Engineer: How does a small protein grip a helical surface where lysines and arginines sit among valines and isoleucines, mixing positive charge with hydrophobic patches? That is the problem posed by this site on a DUF3757 domain-containing protein from Vibrio.

The target sequence is: MKTMLFLFLVLFLSPYALSQKNKDYKNGEELNKLCESGSEYHENRIFDGLSSSEYINWTQVELINASSRYDYSSTMINHAGDEYISCDLIVDYKYNDKRISINSTYLVSLENDQIKSTETSTKKAVRDFIVRVIVN

The starting minibinder, 82 residues long, is: QIEDADGLYYIYFDPDYDVYILVVPWENLLKLEYAARKNDDGDYELFIRIDGKLYKVVDEYDDEENDLYIYVVREADESELQ

Predicted starting complex, target first:
């Protein structure tokens, strides 16, 4: 009986519950889902950059896997009263029988889920792909 | 101090840090001649070749307000790509 009571008390004093109350909006799981919902748009922008590059035979580029998560180390970005979160995308490609992984970031609006996929982040992803092709 | 390669970029020397500053308009970022190696720690080291001279990228950042990309580079020997 004392063991059961002790477990209930620990659950009521859980740091998880306190952490949830200290956030004014979406929790970490909700933020990850928001990032996941925007991933395909940014992935498509990267592929467009790869397919237009003179250094890449785009017919040999195959998407293996893509994974996006909220970047907890980033600060919220405020543009004209809109708050954005930063999403950290990892894309795995197959290129000429070799596996190439790149990282890229994009922003998602907390108010309307709008995706901000900048030219800079897209071009850096394509640049990193080229760099990994050169090395391998 | 400032070199212009047909409008692709501007490069100048910063004597305070003994480095060159390579200023690249975003539309030209993928037109640069890149080289790279994977070091013993598994990290990628990025180099840029300008007029046959090799430079190592030691820092980089984005100037979004001006549509520019900034590389901080130092001169490098070809042997560093080994």
């Amino acid at each position: 009986m004392k063991t059961m009571l002790f477990l209930f008390l620990v659950l009521f004093l859980s740091p998880y519950a306190l952490s949830q109350k200290n956030k004014d909006y979406k929790n970490g799981e909700e933020l990850n889902k928001l990032c996941e919902s925007g991933s395909e748009y940014h992935e498509n922008r990267i592929f467009d950059g790869l397919s237009s590059s003179e250094y890449i035979n785009w017919t040999q580029v195959e998407l293996i896997n893509a994974s996006s998560r909220y970047d907890y180390s980033s600060t919220m970005i405020n543009h004209a009263g809109d708050e954005y979160i930063s999403c950290d995308l990892i894309v795995d490609y197959k290129y000429n029988d070799k596996r190439i992984s790149i990282n890229s970031t994009y922003l998602v609006s907390l108010e309307n889920d709008q995706i901000k996929s900048t030219e800079t982040s897209t071009k850096k992803a394509v640049r990193d792909f080229i760099v990994r092709v050169i090395v391998n | 101090q400032i070199e212009d390669a047909d409008g692709l970029y501007y490069i100048y020397f910063d004597p305070d840090y003994d480095v060159y500053i390579l200023v690249v308009p975003w539309e030209n970022l993928l037109k640069l001649e890149y080289a790279a190696r994977k070091n013993d720690d598994g990290d990628y080291e990025l180099f840029i070749r300008i007029d046959g001279k090799l430079y190592k990228v030691v820092d980089e950042y984005d100037d979004e307000e001006n549509d520019l990309y900034i590389y901080v580079v130092r001169e490098a020997d070809e042997s560093e790509l080994q």

Analyst: All structures here are computed models, and the binding outcomes are predicted from them rather than measured. At the start, the binder's first helix lays W26, L29 and L30 against the target between E119 and R127. Its strands supply Y34, Y44, L46, E60, D62, Y69 and Y71, which meet target residues from T120 to V135. Each candidate is a mutation of the best binder so far, the template, and is compared with it.

Engineer: The first candidate is V19A, in strand 2, where the valine has no lasting contact with the target. What happens?

Analyst: Predicted binding is essentially unchanged, and the template stays. Alanine makes no steady contact either, which probably explains the indifference.

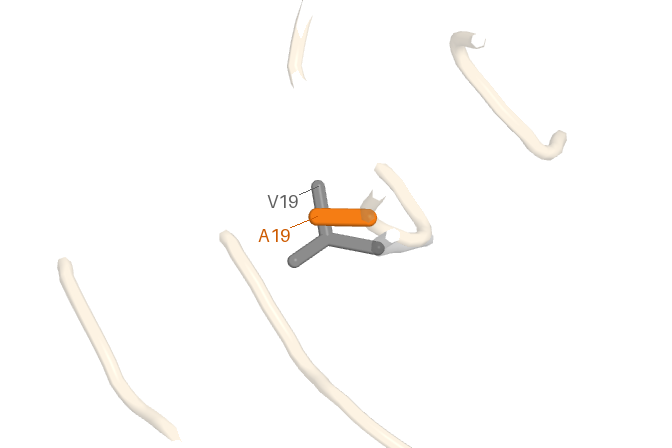
Binder mutation V19A, with the old side chain gray and the new one orange; target residues, blue in close-ups, are too distant to appear here. Here and below, any dashes link polar atoms that lie close in one sampled model; the description keeps to bonds found in a majority of the models.

Engineer: In strand 6, Y71 hydrogen bonds to the target's R127. What does Y71D do?

Analyst: It is predicted to be neutral and is not kept. The aspartate forms a salt bridge with R127, perhaps an even trade for the hydrogen bond. Elsewhere, binder Y34 and A36 gain contacts with target Y55 and I134 respectively, while binder Y69 loses target K124.

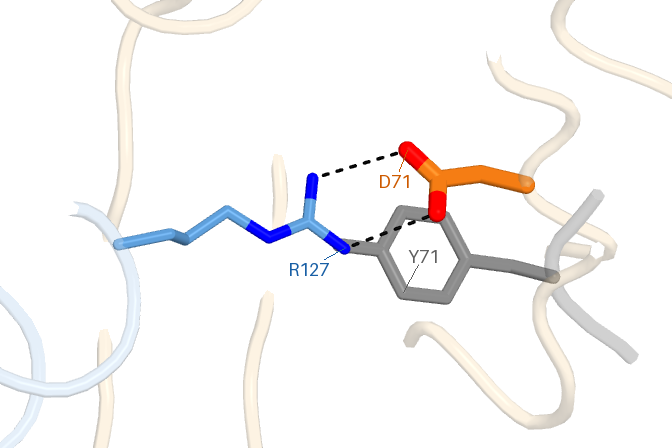
Y71D beside the target's R127.

Engineer: E60, in strand 5, forms a salt bridge with that same arginine. How does E60Q fare?

Analyst: Predicted binding is greatly reduced, so the glutamate stays. The candidate has no reliable placement on the target. Glutamine is about the same size but uncharged, which suggests that the charge pairing with R127 is what matters.

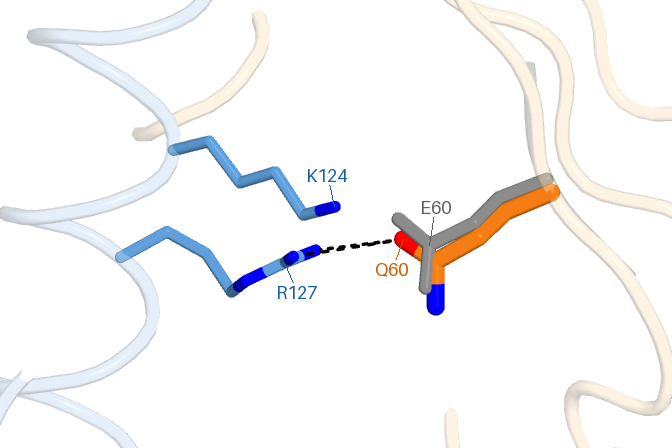
E60Q with target residues K124 and R127.

Engineer: L30, in helix 1, rests against the target's V126 and R127. What about L30D?

Analyst: The modelled interaction is about as strong as before, and leucine is retained. The aspartate lies against target K123 and V126 and forms a salt bridge with K123, while binder L29 picks up target K124. The new charge pair may offset the loss of hydrophobic surface.

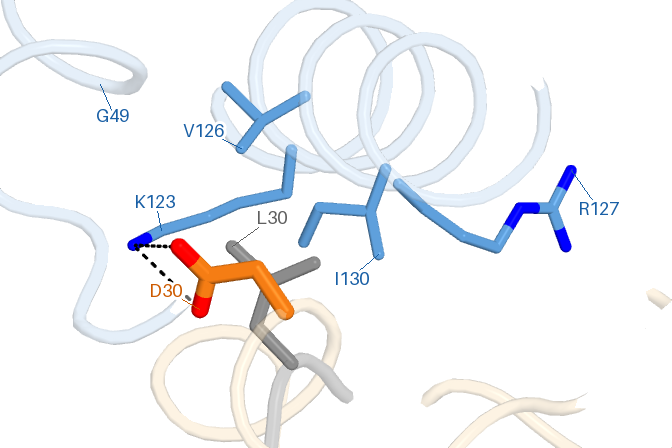
L30D among target residues K123, V126, R127 and I130.

Engineer: A36, in strand 3, only grazes the target's V131, I134 and V135. What comes of A36E?

Analyst: Predicted binding holds level, so the template stands. The glutamate reaches target V131, R132 and V135, pairing with the charge of R132. The binder also shifts: its L30 gains target Y55 and I130 but loses V126, its Y34 moves from target R127 to V131, and its L29 leaves target K123. Gains and losses plausibly cancel.

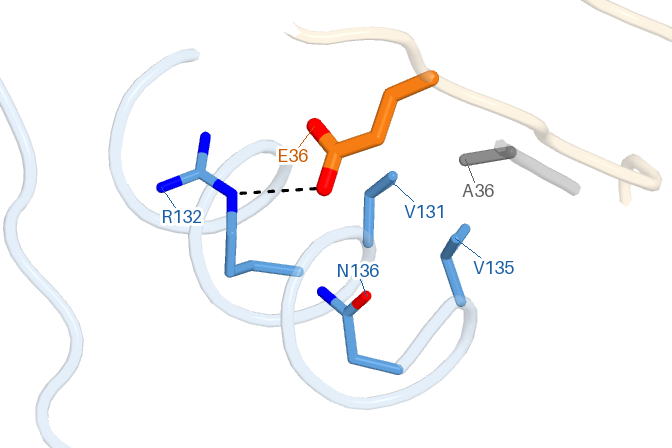
A36E with the target's V131, R132, V135 and N136.

Engineer: Y44, in strand 4, covers target V131, R132 and V135. And Y44E?

Analyst: That mutation is predicted to be neutral and is set aside. Glutamate still touches R132 and V135, and its salt bridge to R132 may make up for losing the ring and the V131 contact.

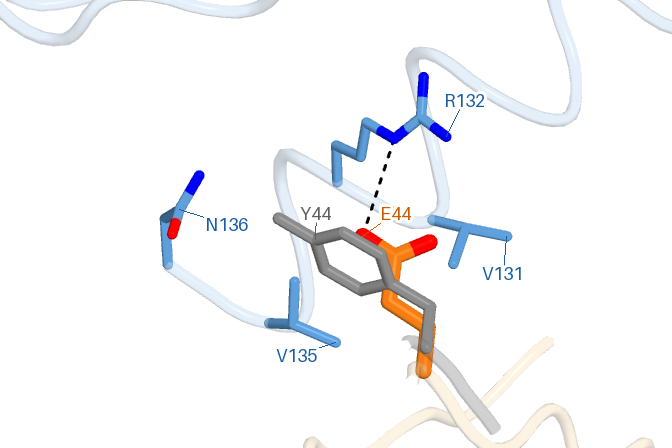
Y44E facing target residues V131, R132, V135 and N136.

Engineer: A36G returns to the alanine that skims target V131, I134 and V135. What is the result?

Analyst: Predicted binding is improved, and this candidate becomes the template. Glycine itself only brushes V131 and V135. The gains appear in helix 1, where binder W26 makes a backbone hydrogen bond to target K123 and binder L30 also meets that lysine. Removing the methyl group may let the binder settle differently, though the local contacts do not establish this.

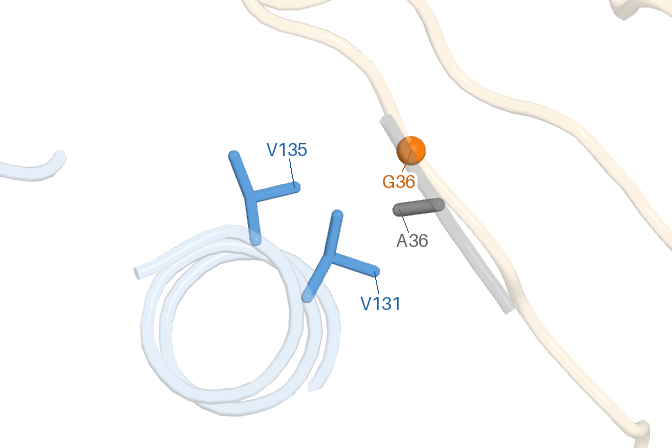
A36G near the target's V131 and V135.

Engineer: L46, in strand 4, presses against target R127. How does L46P compare with the new template?

Analyst: The modelled interaction gets much weaker, with no dependable bound arrangement, and the mutation is dropped. Proline lacks a backbone amide hydrogen and fits poorly within strands, so it probably disturbs the sheet as well as removing the leucine's contact.

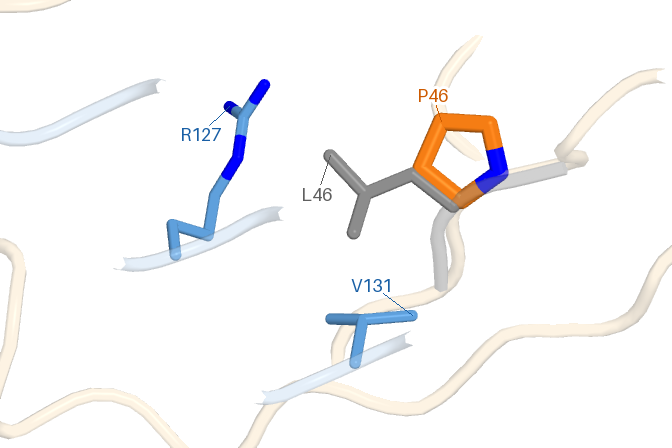
L46P with target residues R127 and V131.

Engineer: D62, in strand 5, touches target T120 and hydrogen bonds to it. What does D62E change?

Analyst: Predicted binding is about the same, so aspartate remains. Glutamate makes both of the same contacts, suggesting that there is room for an extra methylene group.

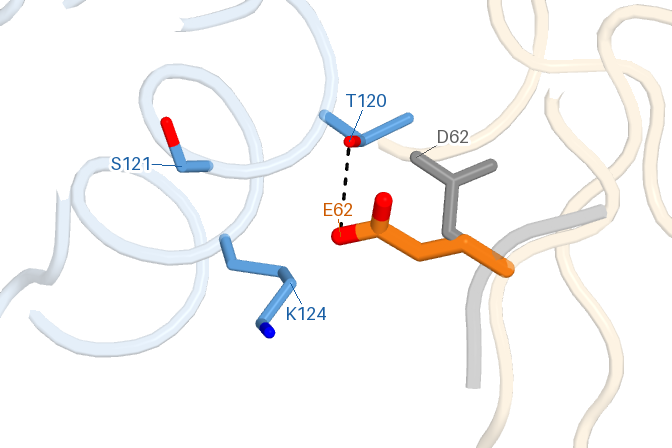
D62E beside the target's T120, S121 and K124.

Engineer: In this template, Y34 of strand 3 lies against target R127 and V131. What follows from Y34E?

Analyst: It is predicted to be strongly deleterious and is discarded. No trustworthy complex emerges. An acid near an arginine can look attractive, but glutamate probably cannot replace the broad packing surface of the ring.

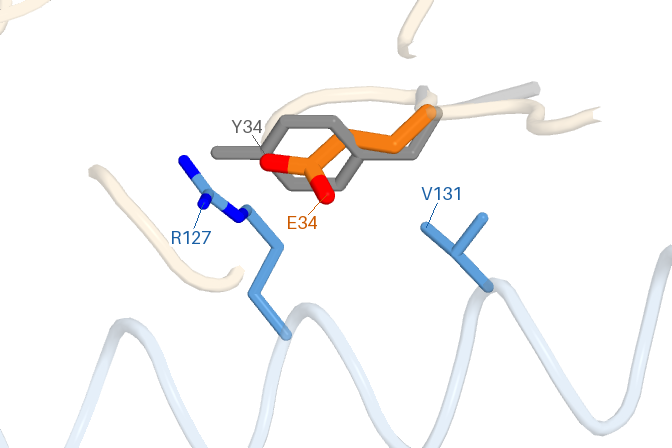
Y34E with the target's R127 and V131.

Engineer: L29, in helix 1, leans on target K123. How about L29I?

Analyst: Predicted binding is sharply reduced, and the template is kept. The binder's position becomes uncertain, so no new contacts explain the result. Isoleucine has the same size as leucine but branches nearer the backbone, which may suit the helix less well or spoil the fit against the lysine.

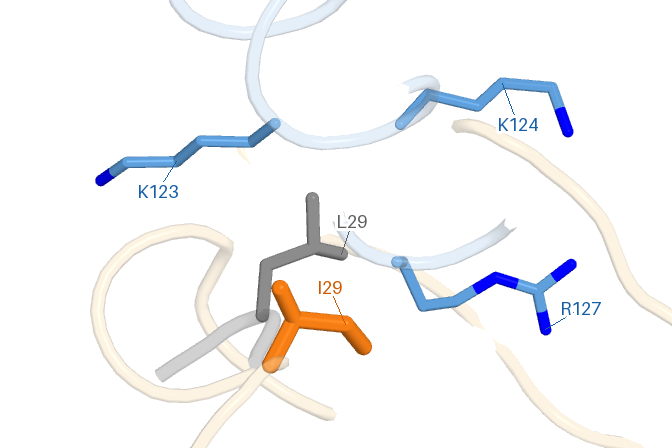
L29I near target residues K123, K124 and R127.

Engineer: Binder L30 now contacts target K123, V126 and R127. What happens with L30N?

Analyst: The modelled interaction gets weaker, so leucine stays. Asparagine hydrogen bonds to the backbone of K123 and still touches R127, but no longer packs against K123 or V126. Binder W26 also loses its backbone hydrogen bond. Unlike the aspartate tried in the earlier template, asparagine has no salt bridge to offer, which may leave its losses uncompensated.

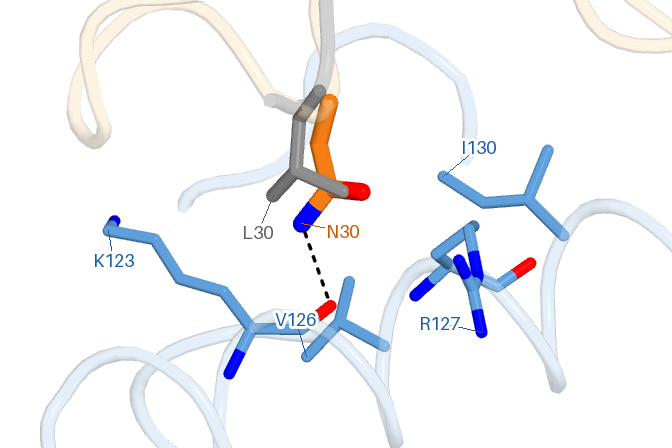
L30N among the target's K123, V126, R127 and I130.

Engineer: Y34R replaces the strand 3 tyrosine that sits against target R127 and V131. How does it do?

Analyst: Predicted binding falls steeply, and the candidate, which cannot be placed with confidence, is rejected. Repulsion from R127 could contribute, but since both charges fare badly here, loss of the aromatic ring is the likelier common cause.

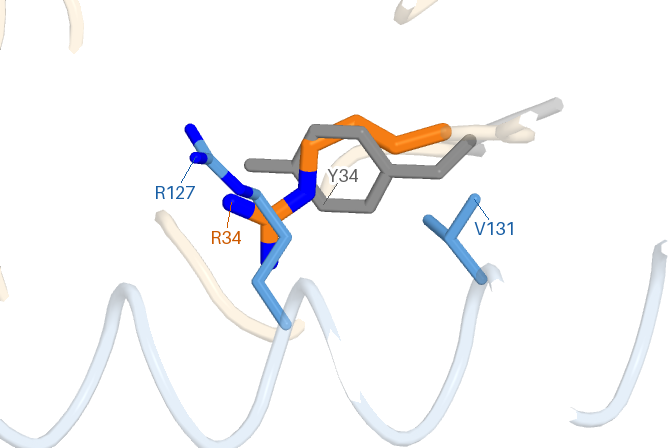
Y34R with target residues R127 and V131.

Engineer: And L46W, at the strand 4 leucine that contacts target R127?

Analyst: It is predicted to be highly deleterious and is not carried forward. No convincing binding geometry is found. Tryptophan may be too bulky, and together with the proline result this suggests a need for a moderately sized side chain that suits a strand.

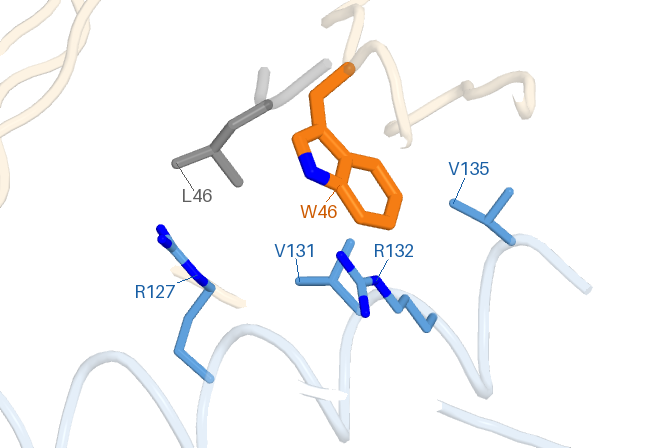
L46W alongside the target's R127, V131, R132 and V135.

Engineer: Y71D comes up again, now in the template carrying G36. The tyrosine still hydrogen bonds to target R127. What is the outcome?

Analyst: This time predicted binding is reduced, and tyrosine is retained. The salt bridge to R127 forms again, but binder L29 and L30 come off target K123, and binder W26 trades its backbone hydrogen bond to that lysine for packing. New contacts from binder L29 to target R127 and from the binder's L32 backbone to target Y55 apparently do not compensate. A once neutral mutation may now be costly because it undoes the contacts that came with A36G.

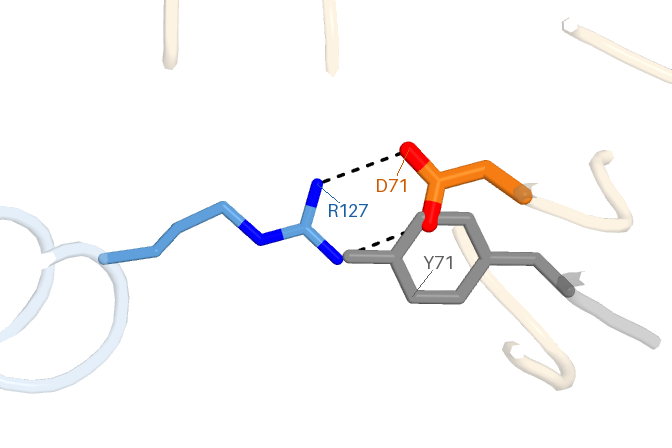
Y71D in the G36 template, beside target R127.

Engineer: L29M alters the helix 1 leucine resting on target K123. Where does that lead?

Analyst: The modelled interaction gets stronger, and the template now carries L29M/A36G. Methionine contacts the same lysine, and binder W26 loses its backbone hydrogen bond, so the contacts alone do not explain the gain. A flexible, unbranched chain may follow the lysine's hydrocarbon stem more closely, which would also fit the poor result with isoleucine.

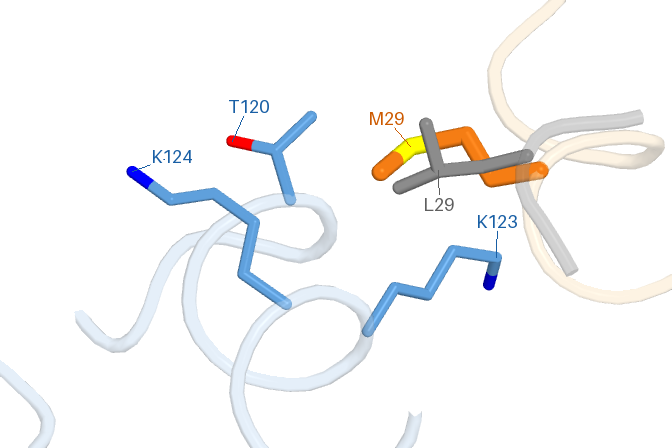
L29M with target residues T120, K123 and K124.

Engineer: A35, in strand 3, has only a glancing contact with target V131. What does A35W bring?

Analyst: It is predicted to be deleterious, so alanine stays. Tryptophan reaches target I134, yet the added contact brings no net benefit. Accommodating the large ring may carry a cost that the contacts do not reveal.

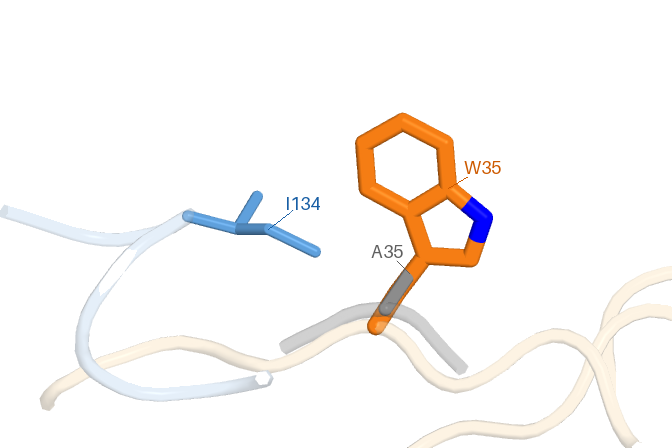
A35W next to the target's I134.

Engineer: E27, in helix 1, scarcely reaches target K123. What about E27Y?

Analyst: Predicted binding is effectively unchanged, and the mutation is not adopted. Tyrosine is just as marginal a neighbour of K123, although binder W26 now rests against that lysine. The position seems too peripheral for its charge to matter much.

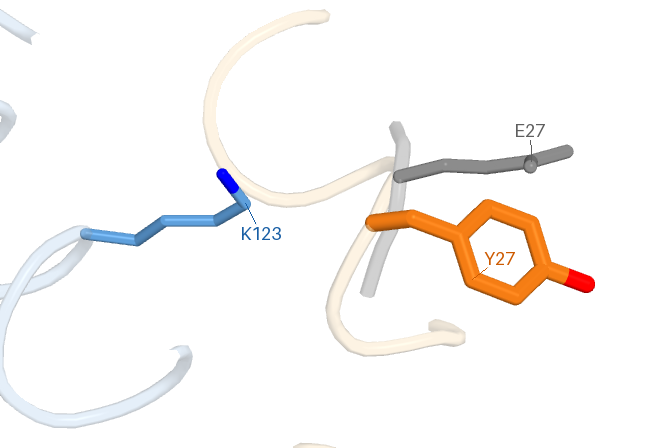
E27Y near target K123.

Engineer: A5 sits in a binder loop without any persistent target contact. How does A5G turn out?

Analyst: It is predicted to be neutral, leaving the template as it is. Glycine also stays clear of the target, so the interface probably feels little difference.

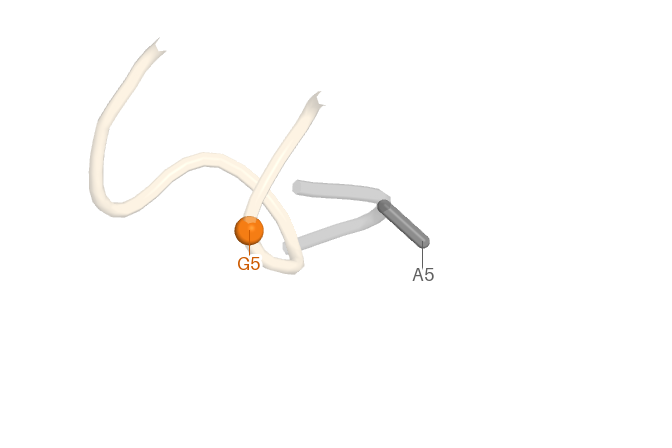
A5G, with no target residue near enough to be drawn.

Engineer: Which design comes out best overall?

Analyst: It is L29M/A36G, whose interface is confidently modelled and whose predicted binding is greatly improved over the start.

Its sequence is: QIEDADGLYYIYFDPDYDVYILVVPWENMLKLEYAGRKNDDGDYELFIRIDGKLYKVVDEYDDEENDLYIYVVREADESELQ

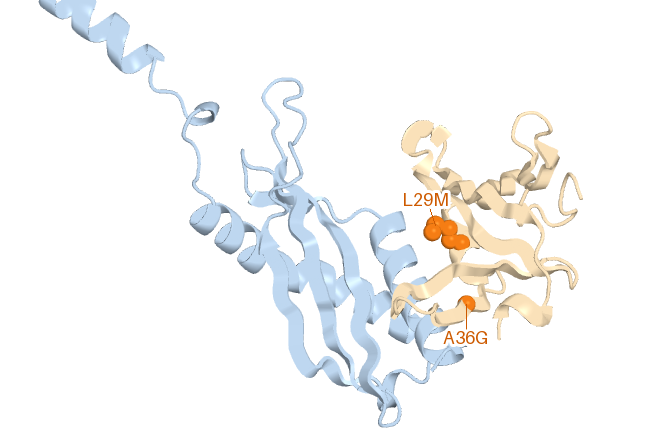
The whole final complex, with the target pale blue, the binder pale orange and the changed residues M29 and G36 as orange spheres.

Engineer: So what does this target want from a binder?

Analyst: The predictions favor surrounding target R127 with both charge and packing. On the binder, that means an acid at 60, an aromatic ring at 34, leucine at 46 and, once G36 is present, tyrosine rather than aspartate at 71. Along target K123 and V126, they favor flexible methionine at binder position 29 and leucine at 30, although a salt-bridging aspartate at 30 is tolerated in the starting design. At binder position 36, glycine does best of the residues tried.

The edges look more permissive. Binder W26, Y69 and an acid of either length at 62 gather around target T120, though W26 and Y69 are untested. Near target R132 and V135, binder position 44 accepts tyrosine or glutamate.

The predictions argue against neutralizing binder E60, putting a charge at 34, or using proline or tryptophan at 46, isoleucine at 29, asparagine at 30 or tryptophan at 35. Although the site is rich in positive charge, none of the added salt bridges improves predicted binding. What the models favor is keeping the existing charge pair and refining the fit around it.